Scientist: The target is a LysM domain-containing protein from Colletotrichum: MAPPSSHHEQNRPLPRHPPPDMTTTTAAGAGATPSPIQDGMVANCVAFYLVRSGDGCWAISDAKGIALDDFYGWNPAVKTDCTGLQANVYVCVGVAFSK

The starting antibody Fv, numbered sequentially along each chain, is: VH: QVQLVQSGAEVKKPGASVKVSCKASGYTFTSYWMHWVRQAPGQGLEWMGNIYFGTGYTNYAEKFKNRVTMTRDTSISTAYMELSRLRSDDTAVYYCARFRKGSPDIYWGQGTLVTVSS VL: DIVMTQSPLSLPVTPGEPASISCRSSQNFVNSDGINALEWYLQKPGQSPQLLIYKVSNRASGVPDRFSGSGSGTDFTLKISRVEAEDVGVYYCFQHLRTPATFGQGTKVEIK

Folding the sequences together gives this model.
């Protein structure tokens, strides 16, 4: 949450302050999924984030330390332009690997 | 070091289908979006679609939506692009590419020439 | 769809002189988050495209500092401060933040 030490990136607005609490909800036991979620979320999701009003897909991904491309792959209903992100709905922010 | 290695050149007649493969090799493995881009002779680059390797979820450019199928086989780290009902203007080099938004972690295959002629 | 329009489409340059390539998008393709994943590629004759610039202005590893990118909103520029013989090829701008991903038409840079 540092002040903009990134002045050399003047081609975009300064980042908004990240939300102070980006609580991740983990599944209780194998396969438990909180509700509500959007259709098409990956079945092997093990970490969930309840979207808050004003959240963005880059901001969520950056705060969770995940690649934005993975976020979109895990949450196809969000769309790759983030127009499908819904407040008060869970998104996947971490997966278990299974083959 | 990641490499994307594509299948060899193909010659097809109008009306046929072609299936190009793209295998990731070298040290790697995570799920990612694989993109397909083509380039007709003397022309620019044209995005065709992508597939998320982890789930098989696809997005297709509208121009190709009714003729293209993208698939993958996770057990051999290989993506496929199949284009049906070929026409002479489908003659092009077809590339697979791994893009990441906002990152220099980007790889291109060597390209596969598909020639469609009667 | 986001249309990426490059200018010029052909750019003959004397070695050692600067070159500048414009890329304009039909609309701002950055949504709610502020990340701008505008990229520039060079395709040398007979080769696959190679990344030069990512996030508008960041040089990829190994790209000489004579290459620079700038821009915001819908207007973006690639500059080569002193063109060298190895810089010939076709330059593309590219966005892949919005689906479908789209390339500019390409700018052919050649030594005159």
């Amino acid at each position: 949450m540092a002040p903009p030490s990134s002045h050399h990136e003047q081609n975009r607005p300064l980042p908004r302050h990240p939300p102070p609490d980006m609580t991740t909800t983990t599944a209780a036991g194998a396969g438990a999924t909180p509700s509500p979620i959007q259709d098409g979320m990956v079945a092997n999701c093990v970490a969930f984030y309840l979207v808050r009003s004003g959240d963005g897909c880059w901001a969520i991904s950056d705060a969770k330390g995940i690649a934005l491309d993975d976020f979109y792959g895990w949450n196809p209903a969000v769309k790759t332009d983030c127009t499908g992100l819904q407040a008060n709905v869970y998104v996947c922010v971490g997966v278990a690997f299974s083959k | 070091q990641v490499q994307l290695v594509q299948s060899g050149a193909e010659v097809k007649k109008p009306g046929a289908s072609v299936k190009v493969s793209c295998k990731a090799s070298g040290y790697t493995f995570t799920s990612y979006w694989m993109h397909w881009v083509r380039q007709a002779p003397g022309q620019g680059l044209e995005w065709m679609g992508n597939i998320y390797f982890g789930t098989g979820y696809t997005n297709y450019a509208e121009k190709f939506k009714n003729r293209v199928t993208m698939t993958r086989d996770t057990s051999i780290s290989t993506a496929y692009m199949e284009l049906s009902r070929l026409r002479s203007d489908d003659t092009a080099v077809y590339y697979c590419a791994r893009f990441r938004k906002g990152s220099p972690d980007i790889y291109w295959g060597q390209g596969t020439l598909v020639t469609v002629s009667s | 769809d986001i249309v990426m329009t490059q200018s010029p489409l052909s750019l003959p340059v004397t070695p050692g002189e600067p070159a500048s390539i414009s890329c304009r998008s039909s609309q701002n393709f950055v949504n709610s988050d502020g990340i701008n994943a505008l990229e520039w590629y060079l395709q040398k004759p007979g080769q696959s495209p190679q990344l030069l610039i990512y996030k508008v202005s960041n040089r990829a590893s190994g790209v000489p500092d004579r290459f620079s990118g700038s821009g915001s909103g819908t207007d973006f520029t690639l500059k080569i401060s002193r063109v060298e013989a190895e810089d010939v090829g076709v330059y593309y701008c590219f966005q892949h933040l919005r689906t479908p991903a789209t390339f500019g038409q390409g700018t052919k840079v050649e030594i005159k």

Colleague: Every structure and binding outcome here is computed rather than measured.

Scientist: What does heavy Y52T + heavy Y57Q + light V56Q + light R98N do?

Colleague: It is predicted to weaken binding. Neither this variant nor the starting design has a reliable placement on the target, so contacts cannot explain why.

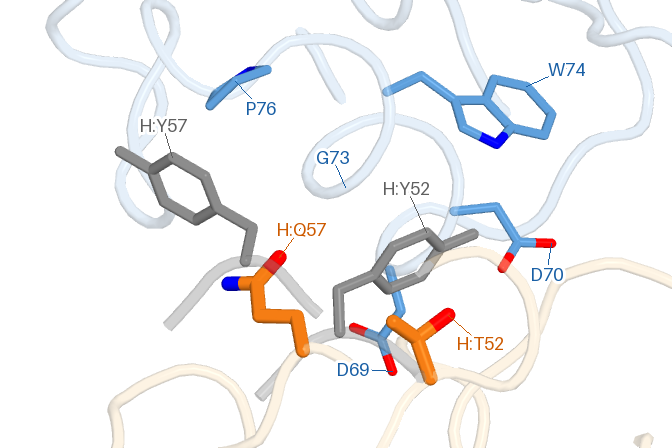
Heavy Y52T + heavy Y57Q near target D70, W74 and P76, with old side chains gray, new ones orange and target residues blue. Each close-up shows one of several predicted models, with close polar atoms joined by dashes; only those that persist from model to model count as bonds in the text.

Scientist: And light N31D alone?

Colleague: That too is predicted to weaken binding. It adds negative charge to CDR-L1, but where that loop meets the target remains uncertain.

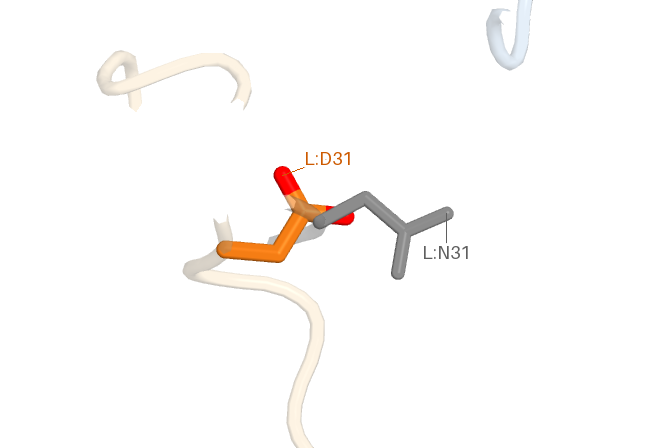
Light N31D, with no target residue close enough to draw.

Scientist: How about heavy W33T + heavy Y57W + light S32D + light K55N?

Colleague: Binding is expected to weaken. Four loops change together, again without a dependable pose, so the starting design stays.

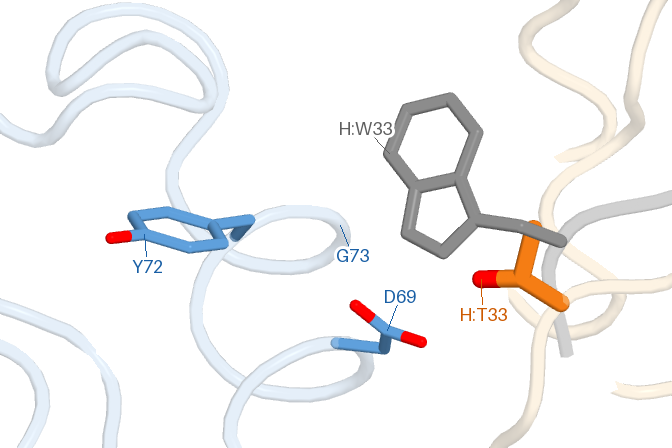
Heavy W33T near target D69, Y72 and G73.

Scientist: What about heavy K101F + heavy G102L + light D33E + light L97N?

Colleague: These are predicted to strengthen binding greatly, and a defined pose emerges. In CDR-H3, heavy F101 rests against target L68, D69 and Y72, its backbone hydrogen-bonding to D69, while heavy L102 grazes target W58.

Light E33 hydrogen-bonds to the backbone of target C57, W58 and A59. These begin a helix, where exposed amide groups typically welcome a carboxylate. Light N97 adds a backbone hydrogen bond to target T80. The credit cannot be divided, and all four carry forward in the best design so far.

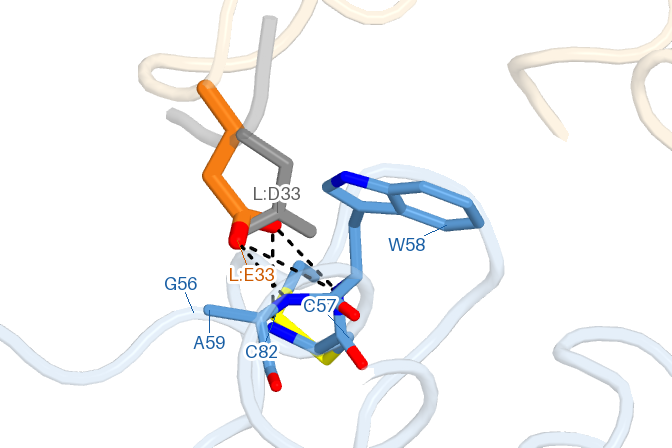
Light D33E beside target G56, C57, W58 and A59.

Scientist: From there, what does heavy Y52E + heavy Y57M + heavy L102F + light T99I give?

Colleague: A large predicted weakening of binding, with no trustworthy pose. In CDR-H2, heavy Y52 had lain against target D70, G73 and W74, hydrogen-bonding to D70 and W74, and heavy Y57 had touched target P76. Glutamate beside D70 could be repelled, though that is only one possible cause.

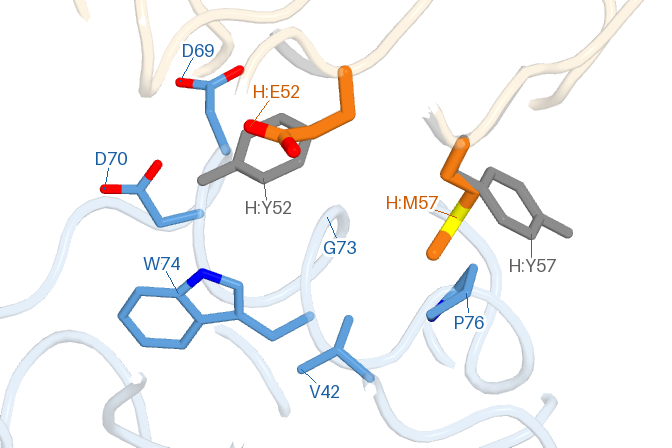
Heavy Y52E + heavy Y57M near target D70, G73, W74 and P76.

Scientist: And heavy Y52L + heavy Y57R + heavy L102I + light R98N?

Colleague: The prediction is again much weaker binding and an uncertain pose. Both tyrosine rings go, as does light R98, which had leaned on target D81. Leucine is uncharged, so repulsion at heavy 52 cannot explain both variants. Losing the rings might.

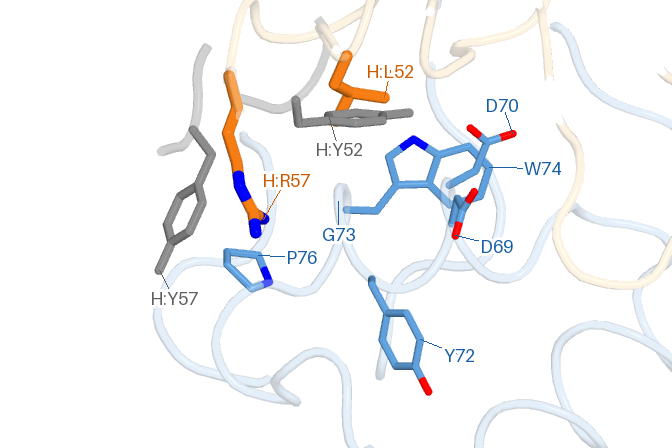
Heavy Y52L + heavy Y57R near target D70, W74 and P76.

Scientist: What happens with light N36Y?

Colleague: It is predicted to strengthen binding, and joins the best design so far. Neither side chain touches the target consistently, but the pose shifts and light S32 gains a backbone-to-backbone hydrogen bond with target D81. The tyrosine may act indirectly by shaping CDR-L1.

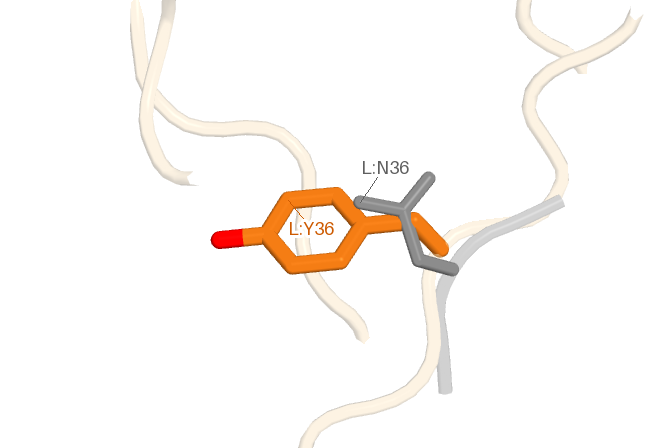
Light N36Y, with no target residue near enough to show.

Scientist: How does heavy R100H + heavy F101M + light S32N + light R98P fare?

Colleague: Modelled binding weakens sharply, leaving no reliable pose. The variant removes the heavy F101 ring and both arginines that formed salt bridges, heavy R100 with target D69 and light R98 with target D81. Proline may also constrain CDR-L3.

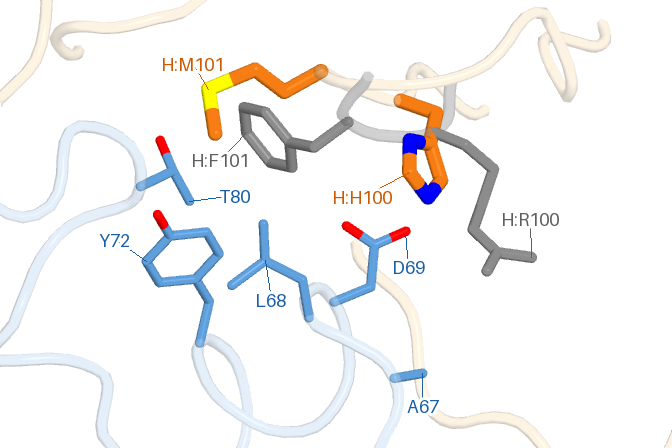
Heavy F101M + heavy R100H near target L68, D69, Y72 and T80.

Scientist: What about light N31D on this background?

Colleague: Here it is predicted to weaken binding greatly. The asparagine lay against target D81, whereas the aspartate holds no lasting contact. The pose moves, and heavy F101 loses target L68. Two neighbouring acids may repel in this setting.

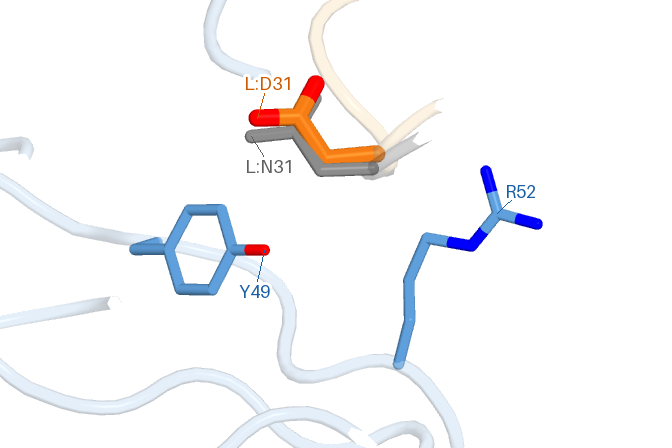
Light N31D overlaid on the new pose, with target Y49 and R52.

Scientist: And heavy Y57L + heavy F101V + light S32A + light N97Y?

Colleague: Together they are expected to weaken binding severely, and the pose becomes uncertain. Valine probably cannot span target L68, D69, Y72 and T80 as heavy F101 did. Light S32 and N97 bonded through their backbones, but new side chains could still displace those loops.

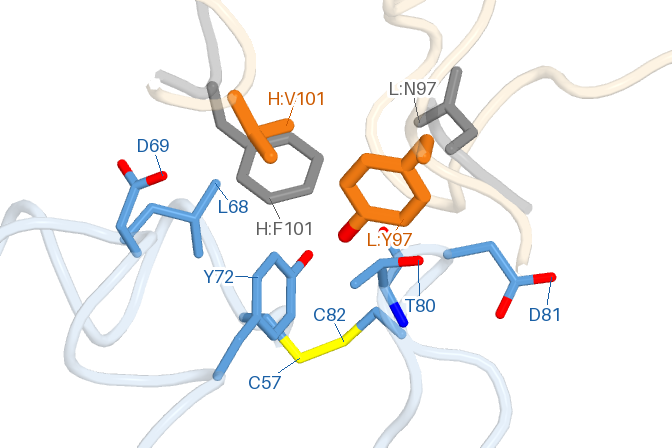
Heavy F101V + light N97Y near target L68, Y72, T80 and D81.

Scientist: What if light E33D restores the original aspartate?

Colleague: That is predicted to weaken binding. Aspartate keeps the hydrogen bonds to the backbone of target C57, W58 and A59, but no longer nestles against C57. The charge is unchanged, so glutamate's extra methylene seems to give a better fit.

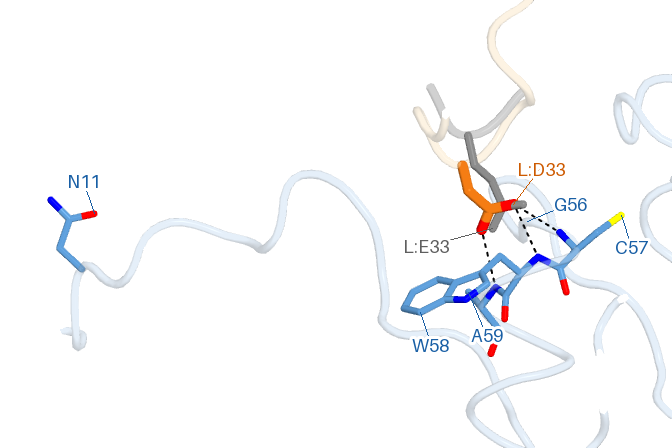
Light E33D beside target G56, C57, W58 and A59.

Scientist: How about heavy W33Q + heavy F99L + light S32G + light N58Y?

Colleague: Predicted binding weakens a great deal, with no dependable pose. Heavy W33 had covered target D69 and G73 and hydrogen-bonded to the D69 backbone. Losing that broad ring is a plausible cause, though glycine might also loosen CDR-L1.

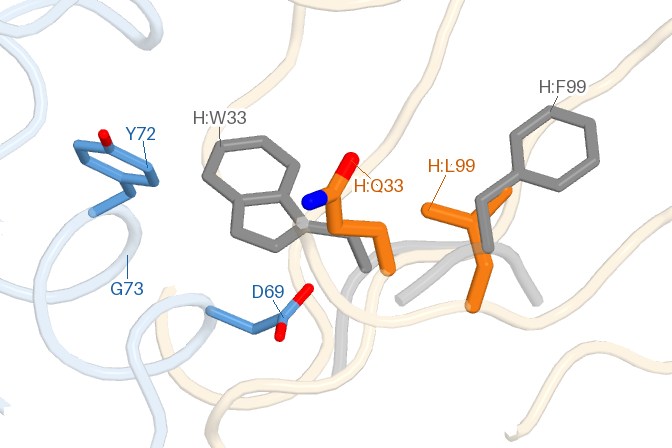
Heavy W33Q + heavy F99L near target D69, Y72 and G73.

Scientist: And heavy Y52K + heavy F101W + light Y54S + light N97R?

Colleague: Much weaker binding is predicted, and the placement is unclear. Heavy 52 loses its ring, tryptophan may crowd the heavy F101 site, and arginine may disturb the light N97 backbone bonds to target T80 and D81. Light Y54, in the framework, had no stable target contact.

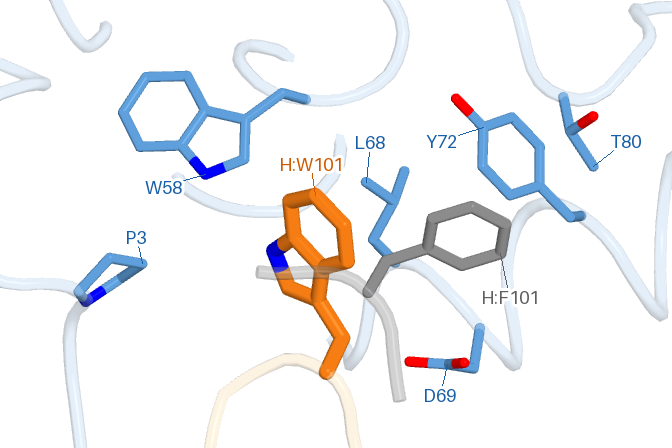
Heavy F101W near target W58, L68, D69, Y72 and T80.

Scientist: What does heavy Y52A do by itself?

Colleague: It is predicted to weaken binding greatly. Alanine only brushes target G73, giving up the contacts with D70 and W74. The pose shifts, and heavy W33 loses its hold on target D69. This isolates heavy 52 as important, although ring and hydroxyl disappear together.

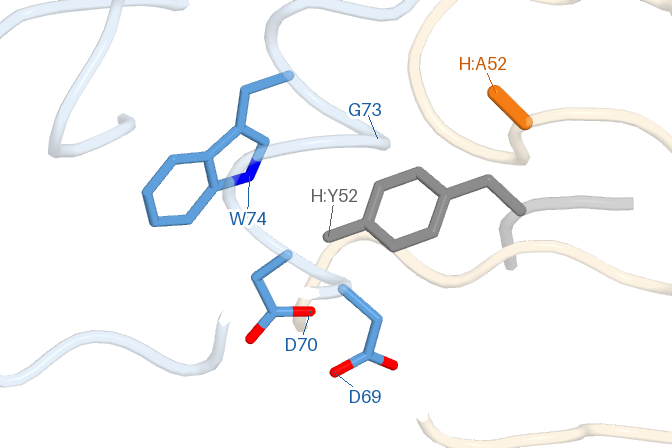
Heavy Y52A near target D69, D70, G73 and W74.

Scientist: And heavy R100H alone?

Colleague: The replacement is expected to weaken binding. Histidine still touches target D69 and hydrogen-bonds to it, but the salt bridge is gone. Since histidine is mostly neutral, this suggests D69 prefers a charged partner.

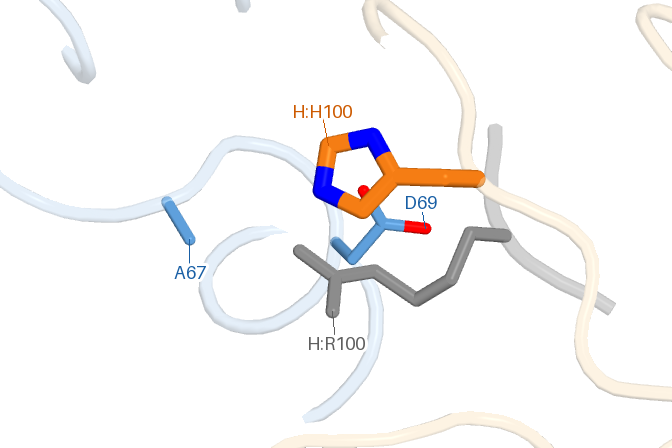
Heavy R100H beside target A67 and D69.

Scientist: What comes of heavy F99V + light N31D + light I35Y + light R98K?

Colleague: The combination is predicted to strengthen binding, and becomes the best design so far. Light Y35 keeps the isoleucine's contact with target W58 and also reaches target R12, lying against it and forming a hydrogen bond. Light K98 preserves the salt bridge to target D81, and heavy V99, like the phenylalanine, just grazes target D69. The pose shifts, taking heavy L102 off target W58.

Light D31 now stays against target D81, so repulsion is no fixed rule there. The new R12 contact may explain the gain, but no variant isolates it.

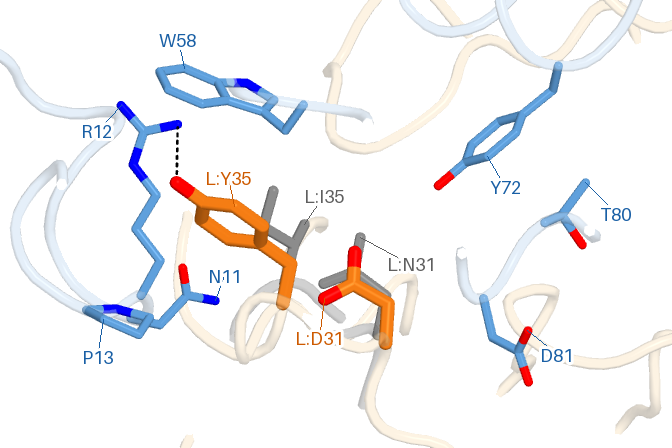
Light I35Y + light N31D near target R12, W58 and D81.

Scientist: What about heavy Y52F?

Colleague: Predicted binding is essentially unchanged, so the tyrosine stays. Phenylalanine sits against target D69, D70 and G73 but loses the hydrogen bonds to D70 and W74, and heavy W33 loses its bond to the D69 backbone. Set beside the alanine result, this suggests the ring matters more than the hydroxyl.

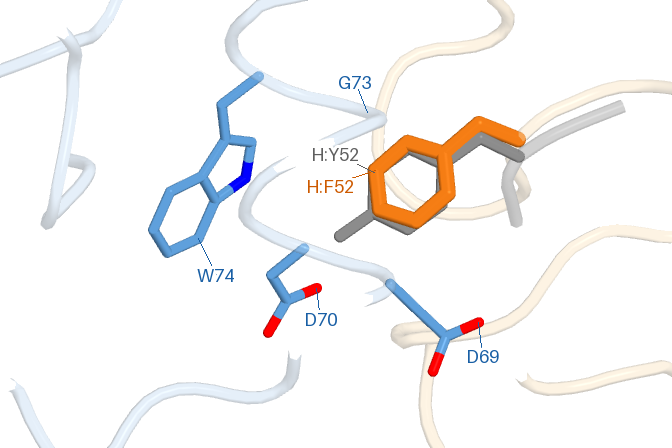
Heavy Y52F beside target D69, D70, G73 and W74.

Scientist: Which design is best overall?

Colleague: It carries heavy F99V + K101F + G102L and light N31D + D33E + I35Y + N36Y + L97N + R98K. Its modelled interface is well defined, and it is predicted to bind far more strongly than the start.

Its sequence is: VH: QVQLVQSGAEVKKPGASVKVSCKASGYTFTSYWMHWVRQAPGQGLEWMGNIYFGTGYTNYAEKFKNRVTMTRDTSISTAYMELSRLRSDDTAVYYCARVRFLSPDIYWGQGTLVTVSS VL: DIVMTQSPLSLPVTPGEPASISCRSSQNFVDSEGYYALEWYLQKPGQSPQLLIYKVSNRASGVPDRFSGSGSGTDFTLKISRVEAEDVGVYYCFQHNKTPATFGQGTKVEIK

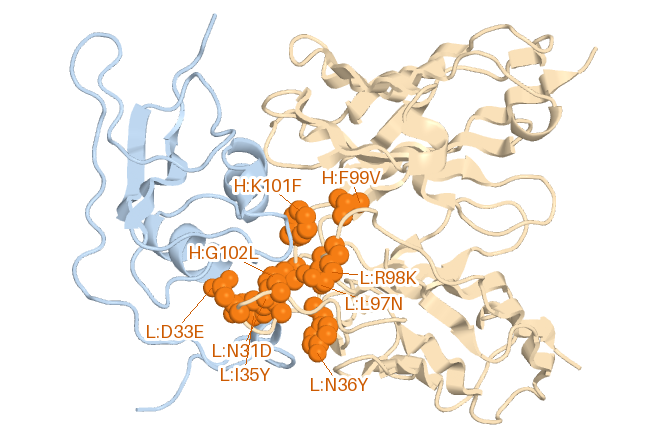
The whole final complex, with the target pale blue, the binder pale orange and side chains that differ from the start as orange spheres.

Scientist: So what does this target want from a binder?

Colleague: The predictions favor aromatic rings over the target's helical surface from L68 to W74: tyrosine or phenylalanine at heavy 52 and, on less direct evidence, heavy W33 and F101. They also favor positive partners for the target's aspartates, with arginine at heavy 100 for D69 and lysine or arginine at light 98 for D81.

At light 33, glutamate is preferred to aspartate against the backbone of target C57 to A59. Light S32 and N97 supply backbone bonds around target T80 and D81, light Y35 spans target R12 and W58, and light Y36 appears to help indirectly.

The predictions argue against removing the heavy 52 ring, giving up the charge at heavy 100 or shortening light E33. Aspartate at light 31 calls for caution, since it is unfavorable alone and appears in an improved design only alongside other replacements.